Q: How does a binder grip a surface where tryptophans and a proline lie among charged side chains and exposed loop backbone? That is the problem at this site on the electron transfer subunit of probable dihydroorotate dehydrogenase B (NAD(+)) from Pyrococcus furiosus.

The target sequence is: MLRRVSIEETWEVAKNIKAFRLSEKLEFTPGQFIMLWLPGVEEKPLSLADKNLIMVKKVGRFTNELFKLKEGDYVWIRGPYGHGFSGKGKSVALIAGGIGIPPIYALAKYGNFKRSILIYGARTKEEIALPKDIESYVDEVIITTDDGSYGIKGFPTDVLMERRSEFDYVYACGPEIMLAKILEIMEFENVEVSAERYMKCGIGVCGSCALGPYLVCRDGPVFSGKQLINTEFGKYSRTPDGRIKPL

The starting minibinder, 71 residues long, is: MMTTIEKIELIQRYLASVKRFMDAGGVDEATKKRYEYLYRLVKNGEGDLDDLAAELKELVKRASDQVAASQ

Computed backbone of the complex, before any changes:
């Protein structure tokens, strides 16, 4: 149900990335998202990092306007929507790239794993958007940077390839190219990824979020490797007007 | 400085936002009548675009407050 909430707290997490704590706590499964509406601007899907927490990267008109809001300002929300992560596995890799961290952070916090290793990638040290309390929810944190300015120089997929025998299940969210590589490494087995597609309705009626035989907002955003194996995932996506766009 | 196309797009987003609030319920009759008036001006190509944008921005805020108060 569409409803107005206030911003209780907002802070910069990293360069061009802000966290927003909302006045309403939602019951959710990690991997679920809300639709956040800015009247006169736009409405966009945002994954929940926690019951009342979202993280946003400044990338366009919607996020530029959202970044202008202060504590006490209002937004309109609906949801949560979507199918979250299954929570399968006992010794798992939790993999996030860039702004893909919110659903992975939620899974780290609320998942019931015997062992969990967070593998987080950013382009540079300044773009590391990892919440400070993550270390209390996982057994190990590995950070990669593309430029080597912090942690391991390289990609989360490099770490996964080296250590994959340690994991009976893998969860990932981030750039689709990274997710496609993770799916390849896991041979589409024992892996779930959070897919992103353009959304209008967020509830499966408009069809704008199509991915193979699925609608991301209704059937995902979290998909198993088996669901994605024979789809266009990792190969191309679509612009808001429906044209095919390579990755 | 906004272009004419950008002003029209903004006005259209404001109109859509007021309509969405009206559909959600709780918007009073005065606000609905103002919406219909401004909608007709836009559809007929009448009025100054800057004035229309300002009036619609205020109407969005009014509708927002009314719907929130009704919940």
């Amino acid at each position: 149900m569409l409803r107005r909430v206030s911003i209780e707290e907002t802070w910069e997490v990293a360069k061009n990335i802000k966290a927003f704590r909302l006045s309403e706590k939602l019951e959710f499964t990690p991997g679920q998202f809300i639709m956040l509406w800015l009247p006169g601007v736009e409405e966009k899907p945002l994954s929940l990092a926690d019951k009342n927490l979202i993280m946003v990267k400044k990338v366009g008109r919607f996020t530029n306007e959202l970044f202008k809001l202060k504590e006490g300002d209002y937004v309109w929300i609906r949801g949560p929507y979507g199918h979250g992560f299954s929570g399968k596995g006992k010794s798992v890799a939790l993999i996030a790239g860039g702004i893909g961290i919110p659903p992975i952070y939620a899974l780290a916090k609320y998942g019931n794993f015997k062992r969990s290793i967070l593998i987080y990638g950013a382009r540079t040290k300044e773009e590391i958007a990892l919440p400070k309390d993550i270390e209390s929810y996982v057994d190990e944190v590995i950070i990669t940077t593309d430029d080597g300015s912090y942690g391991i120089k390289g990609f989360p997929t490099d770490v996964l390839m080296e250590r994959r025998s340690e994991f009976d299940y893998v969860y990932a969210c981030g750039p689709e190219i990274m997710l496609a590589k993770i799916l390849e490494i896991m041979e589409f087995e024992n892996v779930e990824v959070s897919a992103e597609r353009y959304m209008k309705c967020g509830i499966g009626v408009c069809g704008s979020c199509a991915l193979g035989p699925y609608l991301v907002c209704r059937d995902g955003p979290v998909f198993s490797g088996k669901q994605l194996i024979n789809t266009e995932f990792g190969k191309y996506s679509r612009t808001p007007d429906g044209r095919i766009k390579p990755l | 400085m906004m272009t004419t196309i950008e002003k029209i797009e903004l006005i259209q987003r404001y109109l859509a936002s007021v309509k969405r609030f009206m559909d959600a319920g709780g918007v009073d009759e005065a606000t609905k009548k103002r919406y219909e008036y401004l909608y007709r001006l836009v559809k007929n190509g009448e009025g100054d675009l800057d004035d229309l944008a300002a009036e619609l921005k205020e109407l969005v805020k009014r509708a927002s407050d009314q719907v929130a108060a009704s919940q």

A: It has to cover the nonpolar groups while offering partners to the polar ones. Every structure and outcome here is computed, and none is measured.

On binder helix 1, R13 and S17 hydrogen-bond to the backbone of the target loop around G40, R20 forms a salt bridge with target E43, and F21 lies against target W37, P39 and W76. On helix 3, S64, V67 and A68 gather around target W76, and D65 pairs with target R4.

Q: Call the best design so far the parent. True or false: L10N, R13Q, S64D and D65Q together strengthen binding.

A: False; predicted binding gets far weaker, and the parent stays. The variant has no reliable placement on the target, so its contacts are unknown. Glutamine may not reproduce R13's bonds to the backbone of target G40 and V41, and it lacks the charge for D65's salt bridge, but the blame cannot be divided.

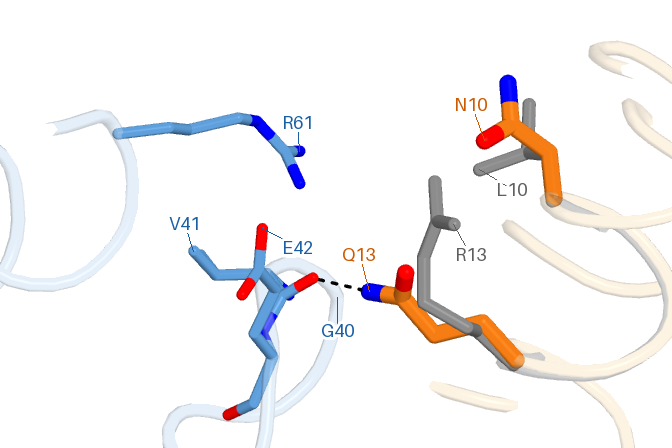
R13Q and L10N with target G40, V41, E42 and R61, the old binder overlaid on the new pose; old side chains are gray, new ones orange and target residues blue. Throughout, dashed lines are the polar contacts of just the one model drawn; the text goes by what most predictions agree on, which may be fewer bonds.

Q: Does the variant with T4V, L10E, Y14N and A53I outperform the parent?

A: No, they are predicted to perform alike, so the parent is kept. Binder Y14 rests against target G40, which the smaller asparagine only grazes. Position 10 brushes that glycine as either leucine or glutamate, and binder positions 4 and 53 make no lasting contact. The tyrosine ring seems dispensable in this combination.

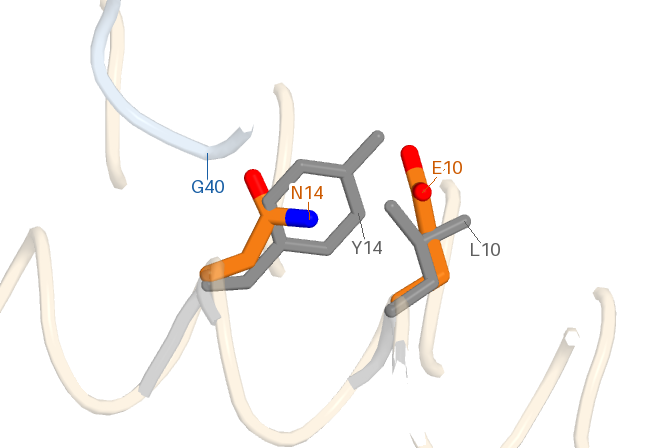
Y14N and L10E with target G40.

Q: Is the set R13D, S17F, S64V and A68I an upgrade?

A: No, it is a large predicted downgrade with no dependable pose, and it is dropped. Aspartate cannot donate R13's hydrogen bonds to the target loop. Phenylalanine may crowd the spot where S17 meets target W37 and P39, while valine removes a hydroxyl and isoleucine adds bulk beside target W76. Any of these could contribute.

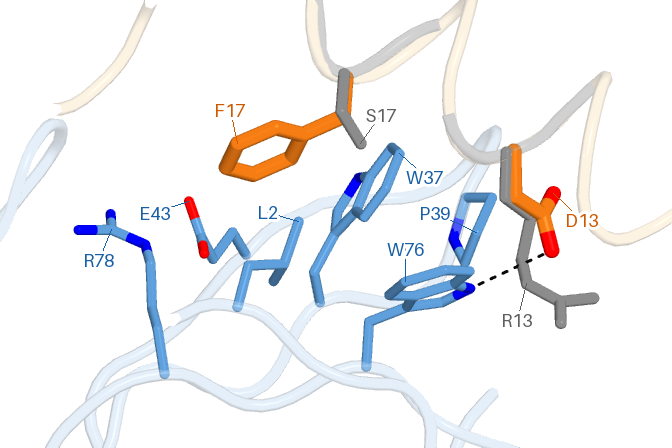
R13D and S17F with target L2, W37, P39, E43, W76 and R78, the old binder overlaid on the new pose.

Q: Do I8K, E9Q, Q12N and E55Q strengthen the binder's hold?

A: Yes, modelled binding strengthens, and this variant becomes the parent. None of these positions touches the target steadily before or after, so contacts do not explain the gain. Removing two acids and adding a lysine makes the binder more positive, which might affect longer-range electrostatics or its own fold.

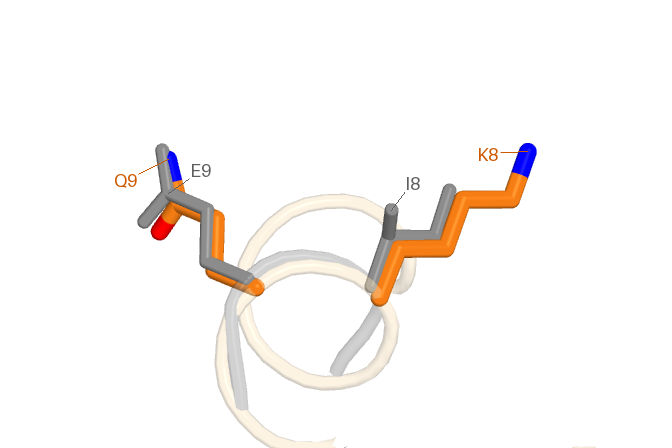
I8K and E9Q, with no target residue near enough to draw.

Q: Are M1G, A24L, V27A and K33E likely to be harmful?

A: No, they are predicted to be beneficial, and all four are carried forward. Binder A24 has no steady partner, whereas the longer leucine just reaches target L2. That may extend the nonpolar interface, but the touch is light and the other three mutations, though out of contact, could share the credit. K33E also makes the binder more negative, so positive charge is no general recipe.

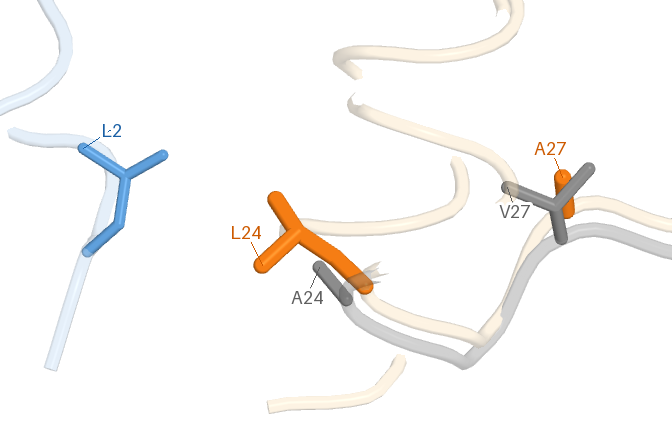
A24L and V27A with target L2.

Q: Do F21W, L24W, S64L and D65Y make the binder stickier?

A: No, it is expected to be far less sticky, and the parent stands. No trustworthy pose emerges. Binder F21 already fits against target W37, P39 and W76, so larger rings at 21 and 24 may be too much. The other mutations remove the hydroxyl that bonds to target R4 and W76, and the charge that pairs with R4.

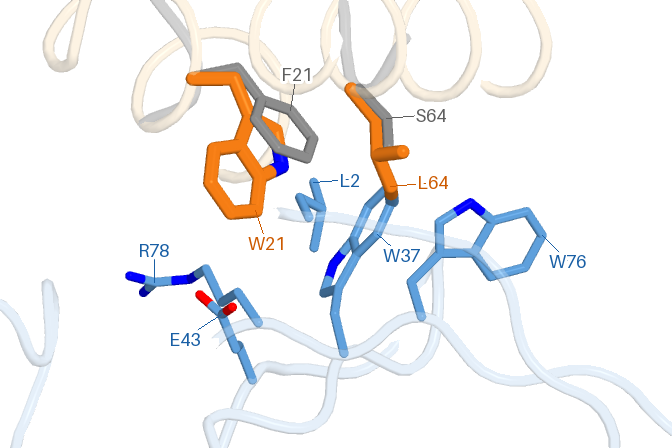
F21W and S64L with target L2, W37, E43, W76 and R78, the old binder overlaid on the new pose.

Q: True or false: Q66E with S70A strengthens binding.

A: False; computed binding is essentially unchanged, and neither is kept. Both sit on helix 3 without engaging the target, before or after. Binder V60 comes to rest on target P39, with no evident benefit.

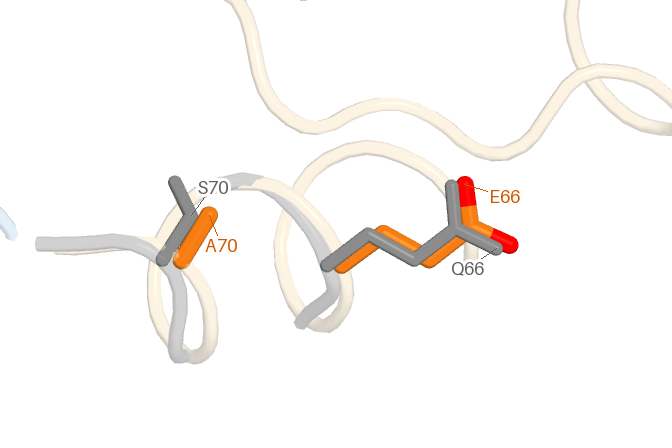
Q66E and S70A, with no target residue near enough to draw.

Q: Does the variant with N12Q and S64D outperform the parent?

A: No, it underperforms in the prediction and is set aside. Binder position 12 stays out of contact. S64 hydrogen-bonds to target R4 and W76; aspartate keeps the W76 bond and makes a salt bridge with R4. Elsewhere, binder R13 stops resting on target G40 but gains a backbone bond to V41. These contacts do not readily explain the loss. Perhaps stripping water from a carboxylate beside tryptophan costs more than the salt bridge repays.

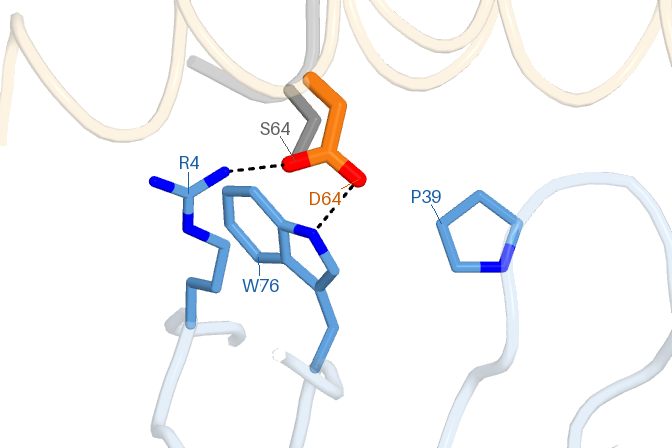
S64D with target R4, P39 and W76.

Q: Is the combination of E33K, E36N, E58A and S64D an upgrade?

A: No, it is a predicted downgrade, so the parent remains. The first three positions have no steady target partners. D64 again pairs with target R4, while binder R13 loses its hydrogen bond and packing at target G40, and binder S17 loses contact with target W37. Aspartate may shift how helix 1 sits, though the other mutations could too.

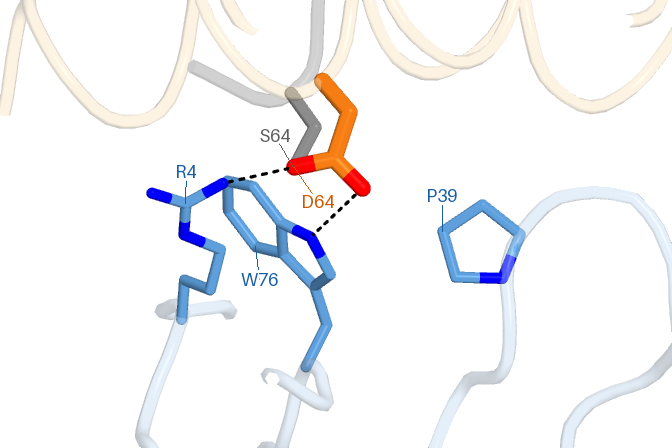
S64D with target R4, P39 and W76.

Q: Do L24I and S64D strengthen the hold on the target?

A: No, modelled binding gets far weaker, and both are discarded. With no reliable pose, the new contacts cannot be read. Isoleucine branches near the backbone and may disturb helix 1 or the light touch on target L2. S64D recurs in weaker variants, which makes it a suspect, although it never appears alone.

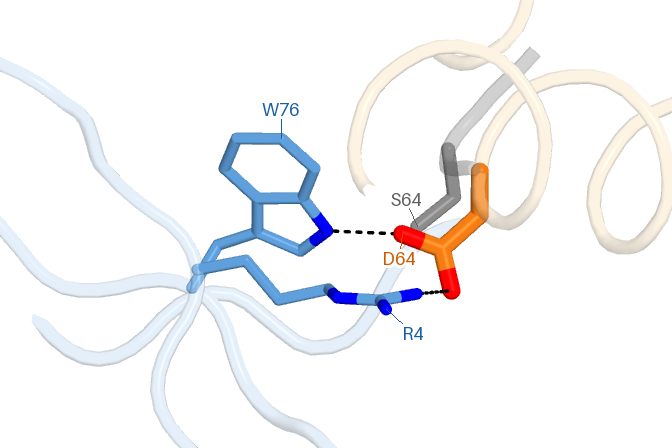
S64D with target R4 and W76.

Q: Are I5K and D28S likely to harm binding?

A: No, the prediction is slightly favorable, and this becomes the parent. Binder position 5 is in helix 1 and position 28 in a loop. Neither has a steady target contact in either form, so the small gain is unexplained.

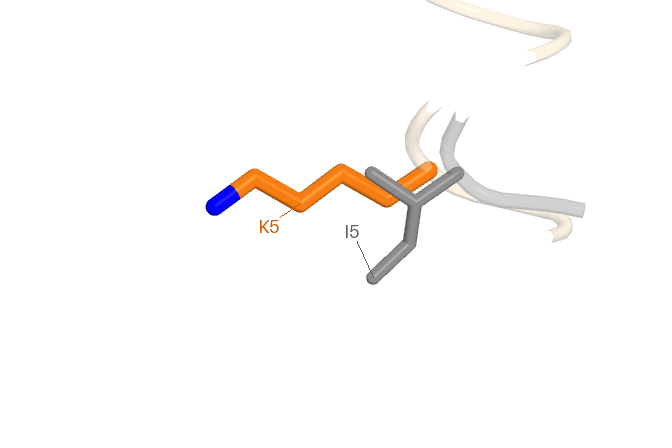
I5K, with no target residue near enough to draw.

Q: Do R13Y, Y14H, F21L and V67D make the binder stickier?

A: No, it is predicted to be far less sticky, and the parent is retained. Y13 lies against target V41 and E42 but lacks arginine's bond to the G40 backbone. H14 still touches target G40, while L21 keeps target W37 and W76 but misses P39. D67 puts a charge against target W76 where valine offers a nonpolar surface. Binder D65 also loses its salt bridge to target R4, so several losses probably add up.

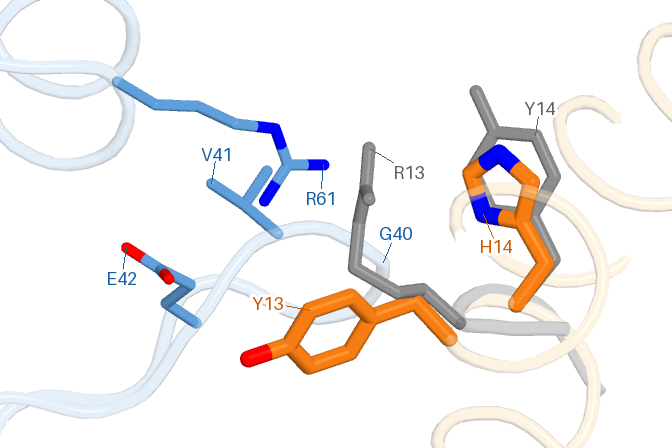
R13Y and Y14H with target G40, V41, E42 and R61.

Q: True or false: R20K, F21V, S64M and D65Q strengthen binding.

A: False; computed binding is far weaker, no convincing pose appears, and none is kept. Binder R20 lies against target L2 and W37 while pairing with E43, and lysine keeps the charge but not the flat guanidinium group. Valine has less reach than F21, methionine lacks S64's hydroxyl, and glutamine lacks D65's charge. Their separate effects are unknown.

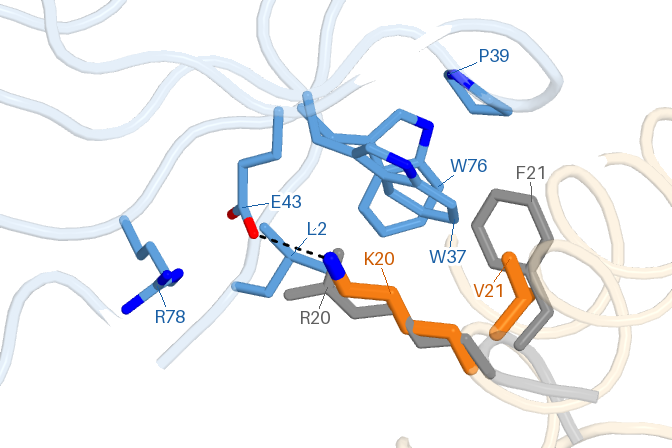
R20K and F21V with target L2, W37, P39, E43, W76 and R78, the old binder overlaid on the new pose.

Q: Does the variant with L24I, R34K, E36F and K61A outperform the parent?

A: No, predicted binding is about equal, and the parent stays. Binder L24 now sits against target L2, which isoleucine only skims; the other positions make no lasting contact. L24I is tolerated here, which adds to the suspicion of S64D in their earlier pairing.

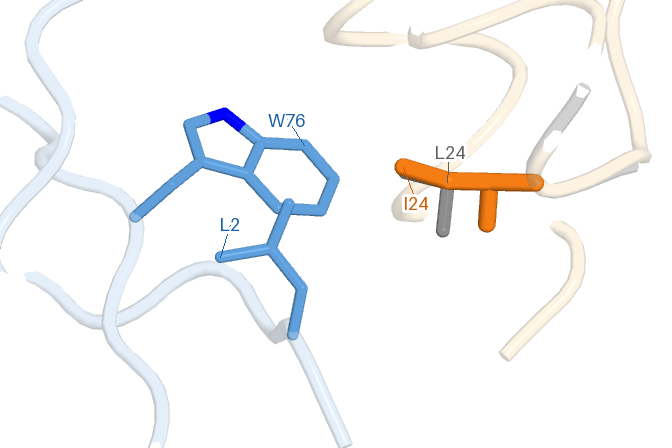
L24I with target L2 and W76.

Q: Which design comes out best overall?

A: The one carrying M1G, I5K, I8K, E9Q, Q12N, A24L, V27A, D28S, K33E and E55Q. It is predicted to bind far better than the start, with a confidently modelled interface.

Its sequence is: GMTTKEKKQLINRYLASVKRFMDLGGASEATKERYEYLYRLVKNGEGDLDDLAAQLKELVKRASDQVAASQ

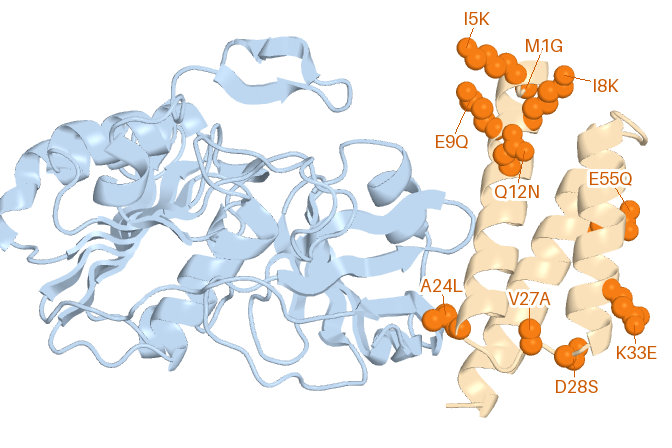
The whole final complex, with the target pale blue, the binder pale orange and side chains that differ from the start as orange spheres.

Q: What does this target want from a binder?

A: The predictions favor preserving the original core. On helix 1, that means hydrogen-bond donors for the target's G40 backbone, long R13 and small S17, along with R20 for target E43 and W37, and F21 across target W37, P39 and W76. On helix 3, they favor small, neutral S64 and compact, nonpolar V67 and A68 around target W76, with acidic D65 facing target R4.

The predicted gains come from outside that core, in sets of mutations where only leucine at 24 reaches the target, at L2. Because mutations always come in groups, each preference is an inference. Taken together, the predictions argue against replacing binder R13, resizing F21, neutralizing D65, or putting bulk or negative charge beside target W76, even when a new salt bridge comes with it.